# Interface substitutions in a minibinder against a GIY-YIG nuclease family protein

The target was a GIY-YIG nuclease family protein from Candidatus Bathyarchaeota archaeon.

Target sequence: MRGVYVLLIYLSGDIYLNVGALGHLLFRRGFYAYVGSAQNGLEKRLKRHFQGANKKFWHIDYLIGSRAASLVAAFYKDAGKDEECKSAREFAKAGFYVKGFGCSDCGCESHLFLFGDAAIIEDLCLKMGFKRYLAKESPHCDASGA

Starting binder sequence: QEEEEEDEEDYEIFSETIADILEAASKSENPKKYYQQAISIVNLFIRWAKSPKMKKKLQAFLEFLEKQ

Modelled complex:
């Protein structure tokens, strides 16, 4: 399955991170929306974000991997890569953005946005036709054996 | 039953997130901002709760936070 997705992240304190080629960045505490896409394997991509990546592959991996970060929710819709940038531009109208974050292969200003209230992020997602991803398909950690 | 499973998955994330916020509040000289962030999170999970039982539980949490 392909799709565009939004991650709702809570950051409980200000942190400094070295984010690859972007260098050292300050992330202020608050609610973040990250806009991404997957051309194939959307569910696998979202599960990877919820589990936390062992390797830092994307800019977002550094933020989610921080001890101060909690991945609160994900939203998705079946759409092509062009919709990723359209969605990011809508978030940019409403929130502060981290310049250049997540923009290695597009012309957007940013794919990471800071808000004071988590409800604003969901409201924008619903307006743009996103659905909430119900991520916890933990099929059989102990259930099938027990 | 499907609603109960979705509510339980959400509640797990909710609980972990709230615990992190409240821990940060306990270490902060300005805990009011953390309580406001916790309120934002509770309101969001109230929107998502499927069962009336879960909504009532989260509403009780909200009332507790608003008194802090």
């Amino acid at each position: 399955m392909r799709g565009v997705y939004v991650l709702l992240i809570y950051l409980s304190g200000d942190i400094y991170l070295n984010v690859g080629a972007l260098g050292h960045l300050l992330f202020r505490r608050g609610f973040y929306a990250y806009v991404g896409s997957a051309q194939n394997g959307l569910e696998k991509r979202l599960k990877r974000h919820f589990q936390g990546a062992n390797k830092k592959f994307w800019h977002i991996d550094y933020l989610i991997g921080s001890r101060a970060a909690s991945l609160v929710a994900a939203f998705y819709k079946d759409a092509g890569k062009d919709e990723e940038c359209k969605s990011a531009r809508e978030f940019a109208k409403a929130g502060f953005y981290v310049k250049g974050f997540g923009c290695s292969d597009c012309g957007c200003e940013s794919h990471l946005f800071l808000f004071g209230d988590a409800a604003i992020i969901e409201d924008l997602c619903l307006k743009m036709g996103f659905k909430r991803y119900l991520a916890k398909e933990s099929p059989h950690c102990d259930a099938s054996g027990a | 039953q499907e609603e109960e499973e979705e509510d339980e998955e959400d509640y797990e994330i909710f609980s972990e997130t709230i615990a992190d916020i409240l821990e940060a509040a306990s270490k902060s000289e300005n805990p009011k901002k953390y309580y406001q962030q916790a309120i934002s999170i509770v309101n969001l999970f109230i929107r998502w709760a499927k069962s009336p039982k879960m909504k009532k539980k989260l509403q009780a949490f909200l009332e507790f936070l608003e008194k802090q």

All structures and effects on binding were predicted computationally rather than measured.

## The nonpolar patch at target F31 and V72

The first variant carried I41Y, replacing an isoleucine on binder helix 2 that lay against target F31 and V72. Its predicted hold on the target was far looser than that of the template, meaning the best design so far, here the starting sequence. The variant could not be placed reliably on the target. Tyrosine's rigid ring and polar hydroxyl probably did not fit a nonpolar site suited to a compact side chain.

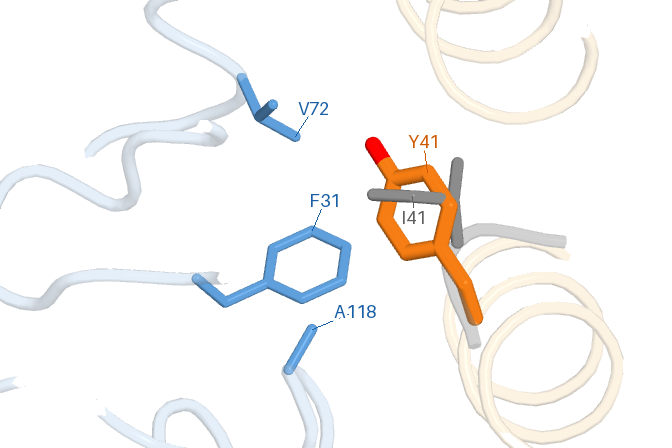
I41Y, with the old side chain in gray, the new one in orange and target F31, V72 and A118 in blue. The close-ups each come from a single predicted structure, whose polar contacts are dashed; a bond that most other predictions lack is treated as absent in the text.

I41M exchanged the same isoleucine for a flexible, unbranched nonpolar residue. The prediction flagged this variant as probably binding far more loosely than the template. Methionine still reached target F31 and V72, but binder W48 lost contact with target F75. Together with the tyrosine result, this suggested that the site depended on isoleucine's shape as well as its hydrophobicity.

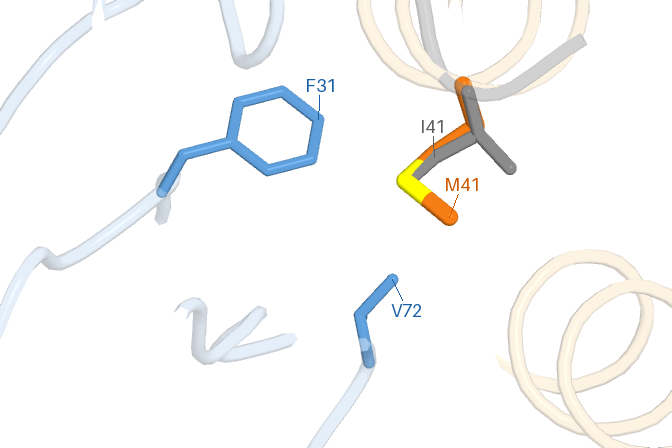
I41M beside target F31 and V72.

## The surfaces around target Y10 and E122

E9D+D20T+I21Q altered binder helix 1, where E9 had rested against target K136, D20 had hydrogen-bonded to target S70 and I21 had touched target Y10. With these substitutions, the complex was expected to form far less readily. No dependable arrangement of the two chains emerged. Placing a polar amide against the ring of target Y10 was a plausible cost, although its effect could not be separated from the others.

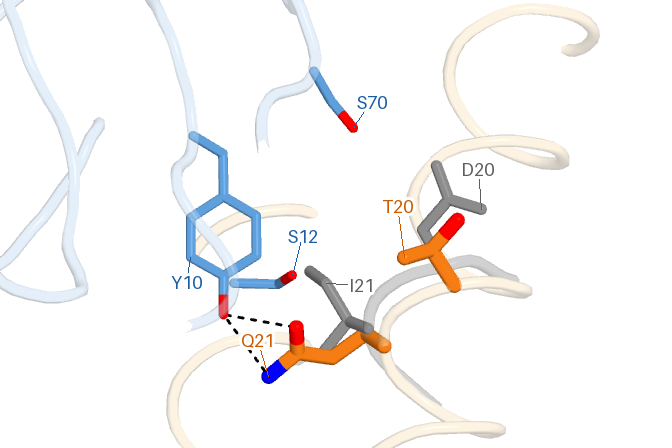
I21Q and D20T near target Y10, S12 and S70.

E6I+I21G+L44A changed binder residues that had contacted target L134, Y10 and E122, respectively. The variant was predicted to be a far weaker binder than the template, and its position on the target was uncertain. Glycine and alanine both removed nonpolar surface, and glycine also tends to destabilize helices, so either lost packing or a less stable fold may have contributed.

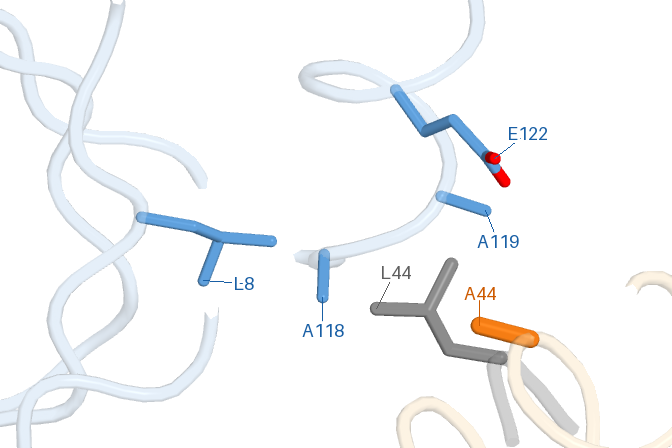
L44A, superimposed on the template's pose, with target L8, A118, A119 and E122.

D10Q+R47H+W48Q involved the salt bridges from binder D10 to target R132 and from binder R47 to target E122 and D123. It also replaced binder W48, which lay against target A73, F75, E122 and R132 and hydrogen-bonded to E122. The modelled grip on the target became far looser, with no trustworthy binding geometry. Complementary charges and a broad aromatic surface had been removed together, and either loss could have mattered.

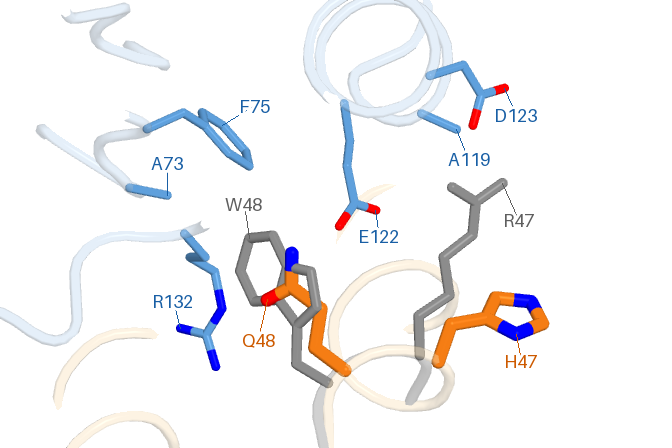
W48Q and R47H, superimposed on the template's pose, with target A73, F75, E122, D123 and R132.

W48R changed that tryptophan alone, putting a positive charge near both target E122 and R132. The prediction marked it as binding far more loosely than the template and left its placement unresolved. Although arginine could in principle pair with the glutamate, it probably could not reproduce the packing of the indole ring, and target R132 may have repelled it.

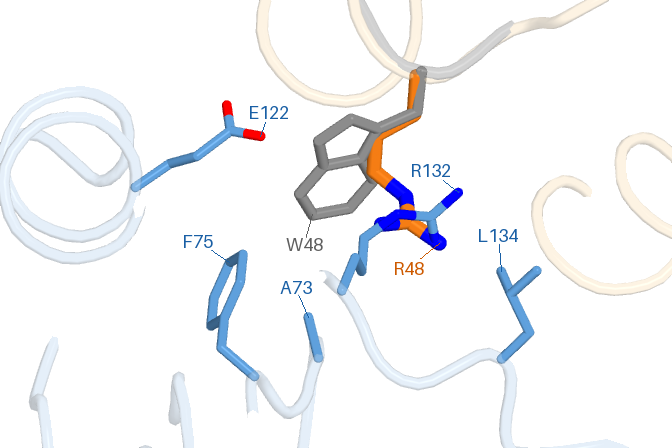
W48R, superimposed on the template's pose, with target A73, F75, E122 and R132.

## Along binder helix 1

I13V removed one carbon from a binder side chain that leaned on target V72. With this substitution, the complex was predicted to assemble far less readily. Valine still touched target V72, so no lost partner explained the size of the effect. Poorer filling of the space or valine's lower helix propensity might have been responsible.

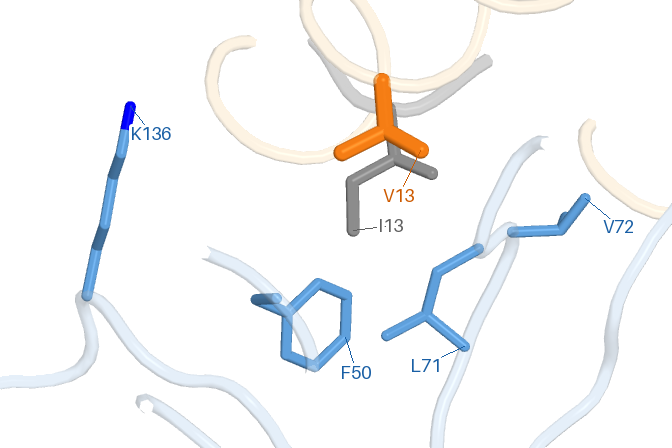
I13V with target F50, L71, V72 and K136.

A24F introduced a large aromatic ring where the binder's alanine had only grazed target S12. Relative to the template, the variant was computed to be a much weaker binder. The phenylalanine did make fuller contact with target S12, but a small polar loop residue probably offered too little nonpolar surface to repay the added bulk.

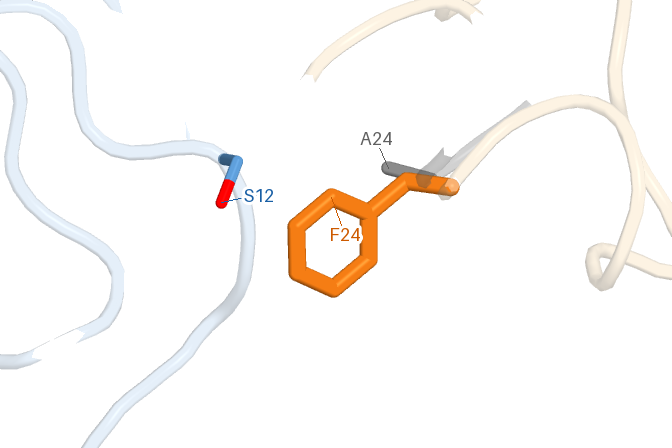
A24F beside target S12.

D10E lengthened the acidic binder side chain that formed a salt bridge with target R132. The predicted effect was a looser hold on the target. The salt bridge survived, but binder W48 no longer touched target F75. Since the charge was unchanged, the extra methylene may have altered the spacing around target R132, against which the tryptophan also rested.

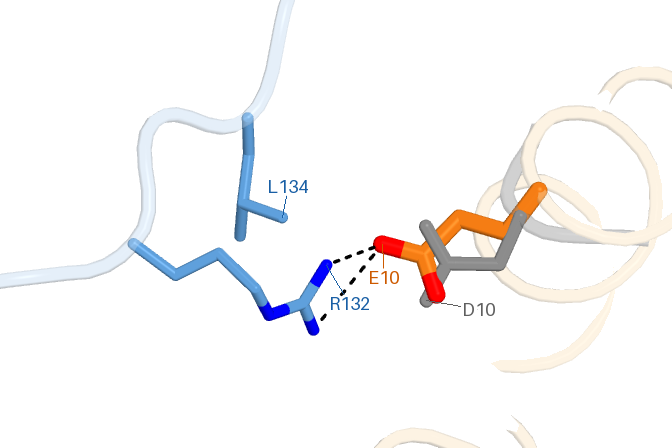
D10E with target R132 and L134.

E16K reversed the charge of a binder residue that had no persistent contact with the target. The variant was predicted to be a tighter binder and became the new template. Lysine made no lasting contact either, so the interface did not explain the gain. One possibility was that a positive charge eased repulsion within the strongly acidic helix 1.

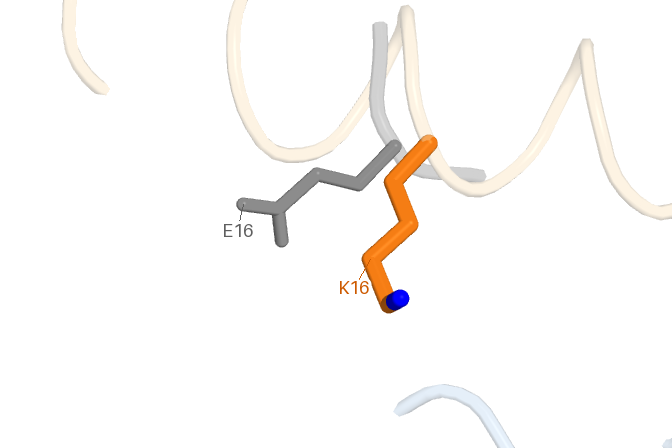
E16K on the binder, with no target residue close enough to be drawn.

E2D shortened an acidic residue near the binder's N-terminus, also without a steady partner on the target. The complex was expected to form about as readily as the template's, and the substitution was not retained. Aspartate likewise found no stable partner, consistent with a peripheral position where side-chain length mattered little.

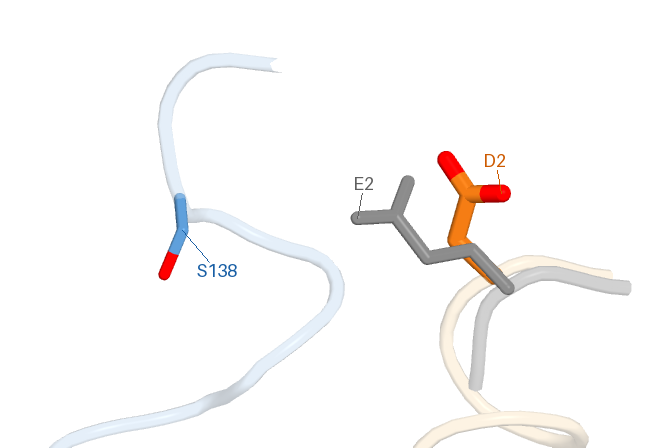
E2D near target S138.

## Along binder helix 2

W48Y placed a smaller aromatic residue where, in the current template, the binder's tryptophan contacted target A73, E122 and R132 and hydrogen-bonded to E122. This variant was predicted to be a far weaker binder. Tyrosine preserved the hydrogen bond and the packing with target E122 and R132, but did not reach target A73. Binder I41 also parted from target V72, and binder R47 from target D123. As with arginine, the result suggested that the full indole was needed to seat helix 2.

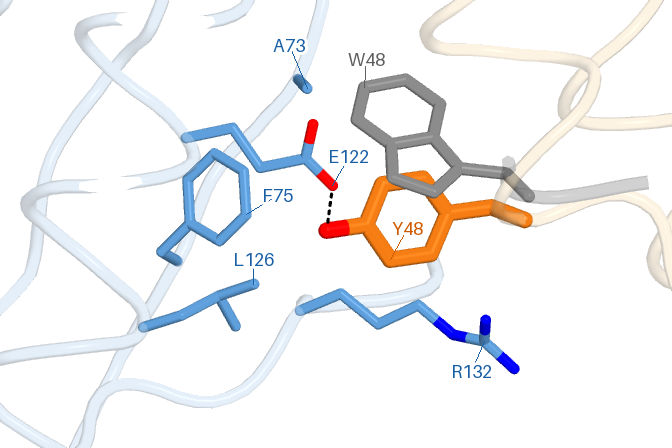
W48Y with target A73, F75, E122, L126 and R132.

S40I replaced a binder serine that touched target F31 and hydrogen-bonded to target D117 and the backbone of target A118. The computed hold was neither appreciably tighter nor looser, and the template was kept. Isoleucine lay against the same residues without the hydrogen bonds, while binder E9 lost contact with target K136. Added packing may have roughly balanced these losses.

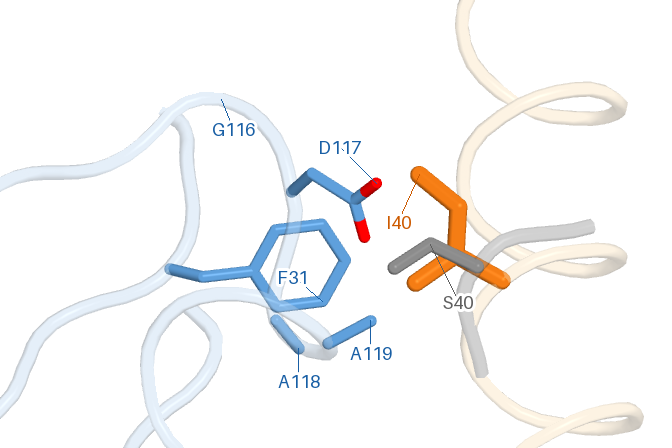
S40I with target F31, D117, A118 and A119.

Q37D put a shorter, negatively charged side chain in place of a binder glutamine that hydrogen-bonded to target Y10 and rested against target Y10 and F31. The variant was predicted to bind more tightly than the template, and the substitution was carried forward with E16K. Aspartate kept those interactions and added a salt bridge to target R29. The new charge pair probably outweighed the accompanying loss of binder Y34's hydrogen bond to that arginine.

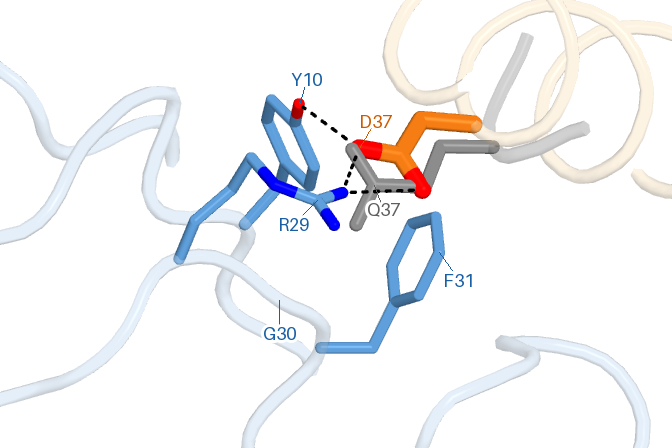
Q37D with target Y10, R29, G30 and F31.

Y34F removed the hydroxyl from a binder tyrosine that contacted target S12 and R29 and hydrogen-bonded to the S12 backbone. With this substitution, the complex was predicted to form about as readily as before, so tyrosine stayed. Phenylalanine remained against target R29 but gave up the interactions with target S12, which implied that these added little net benefit.

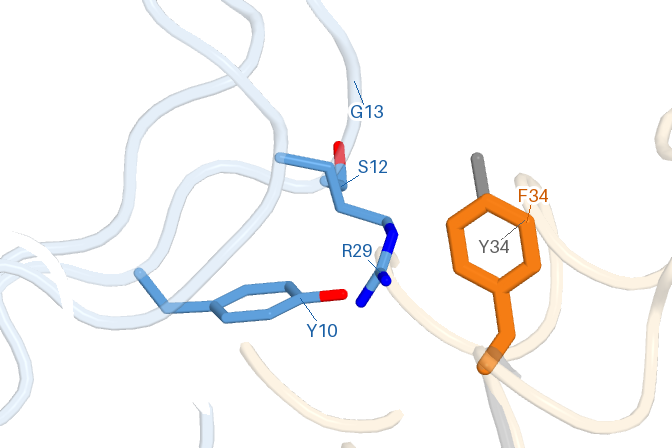
Y34F with target Y10, S12, G13 and R29.

## The target's strands and flanking loops

In T17V+D20L+K33I, polar binder residues on both helices became nonpolar. T17 had only brushed target S70 and V72, D20 had hydrogen-bonded to target S70, and K33 had lain against the like-charged target R29. The variant was predicted to be a stronger binder and became the template. V17 now sat against target Y10 and V72, L20 met target S12 and A68, and I33 kept the contact with target R29 without the positive charge. Broader packing and relief of repulsion were both plausible reasons, but no single substitution could be credited.

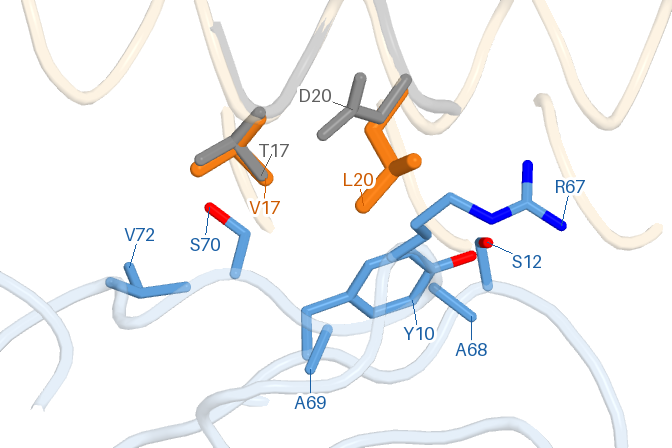
D20L and T17V with target Y10, S12, A68, S70 and V72.

E6V+E9D+S40T returned to the binder's acidic N-terminal stretch and to its serine beside target F31, D117 and A118. Binder E6 had touched target L134 close to the like-charged E137, while binder E9 had lain along target L134, A135 and K136, hydrogen-bonding to the backbone of A135 and K136. The predicted hold was essentially unchanged, and none of these substitutions was adopted. V6 kept the contact with target L134, D9 only skimmed the loop, and T40 packed against serine's former partners without its hydrogen bonds. Binder R47 also lost its salt bridge to target D123. Reduced repulsion at position 6 may have offset these losses.

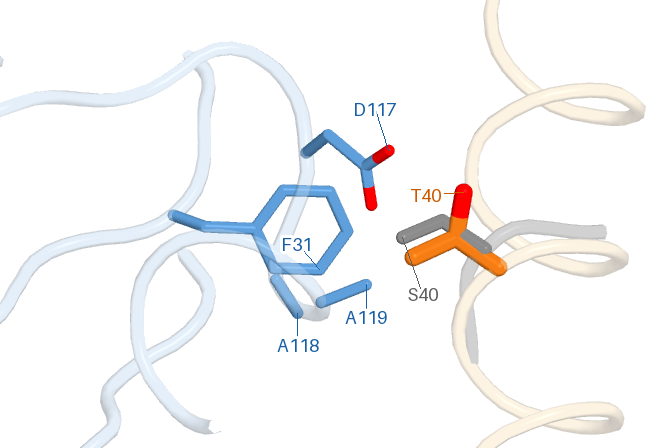
S40T with target F31, D117, A118 and A119.

F45L substituted a smaller aliphatic side chain for a ring on binder helix 2 that rested on target V72. The prediction flagged the variant as probably binding far more loosely than the template, and it was discarded. Leucine made no consistent contact with the target. On helix 1, binder F14 gained contact with target V72 and binder V17 with target S70, while binder E6 left target L134 and E137, and binder E9 lost its hydrogen bond to target A135. These scattered changes suggested that the binder shifted once the ring was gone.

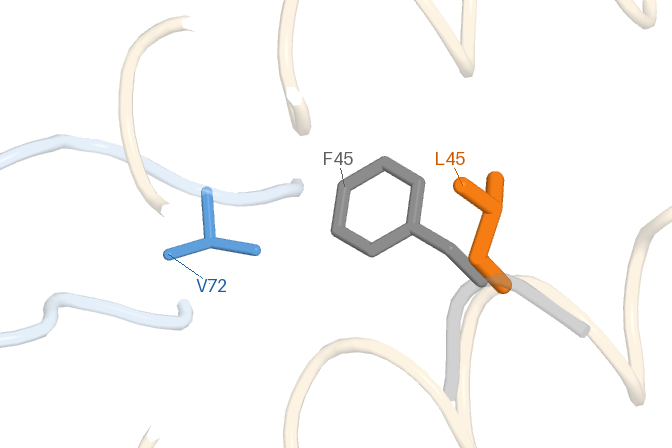
F45L beside target V72.

## What the predictions favored at this interface

The best design overall carried E16K+T17V+D20L+K33I+Q37D. It was predicted to bind far better than the starting design, and its interface was modelled with confidence.

Final binder sequence: QEEEEEDEEDYEIFSKVIALILEAASKSENPKIYYQDAISIVNLFIRWAKSPKMKKKLQAFLEFLEKQ

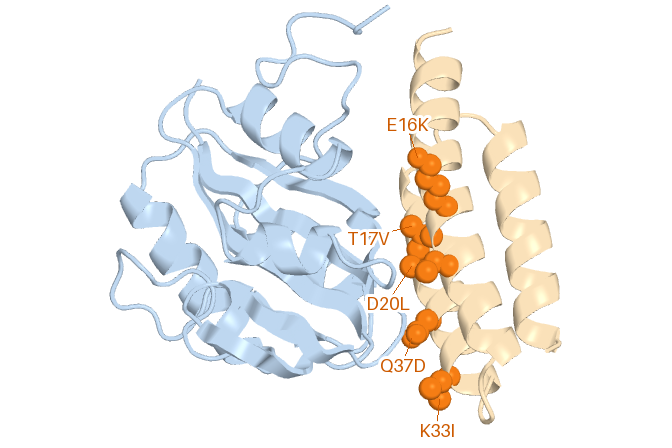
The whole final complex, with the target in pale blue, the binder in pale orange and the side chains that differ from the start as orange spheres.

The predictions favored a closely fitted nonpolar center, with binder I13, I41 and F45 gathered around target V72 and binder W48 spanning target A73, F75, E122 and R132. Even conservative replacements at these binder positions carried large predicted penalties. Binder I21, L44 and R47 were changed only in combinations, all unfavorable, so keeping their nonpolar or positive side chains appeared prudent, although their separate contributions remained unknown.

Around this center, the predictions favored short acidic side chains facing the target's arginines, with aspartate preferred to glutamate at binder position 10, opposite target R132, and to glutamine at position 37, opposite target R29. They also favored aliphatic residues at binder positions 17, 20 and 33 as a group, and lysine at position 16 despite its lack of steady contact. Binder positions 2, 34 and 40 tolerated the substitutions tried, as did 6 and 9 within one combination. The changes to avoid, according to the predictions, were shrinking or reshaping the central side chains, making them polar or charged, and adding a bulky ring at binder position 24 beside target S12.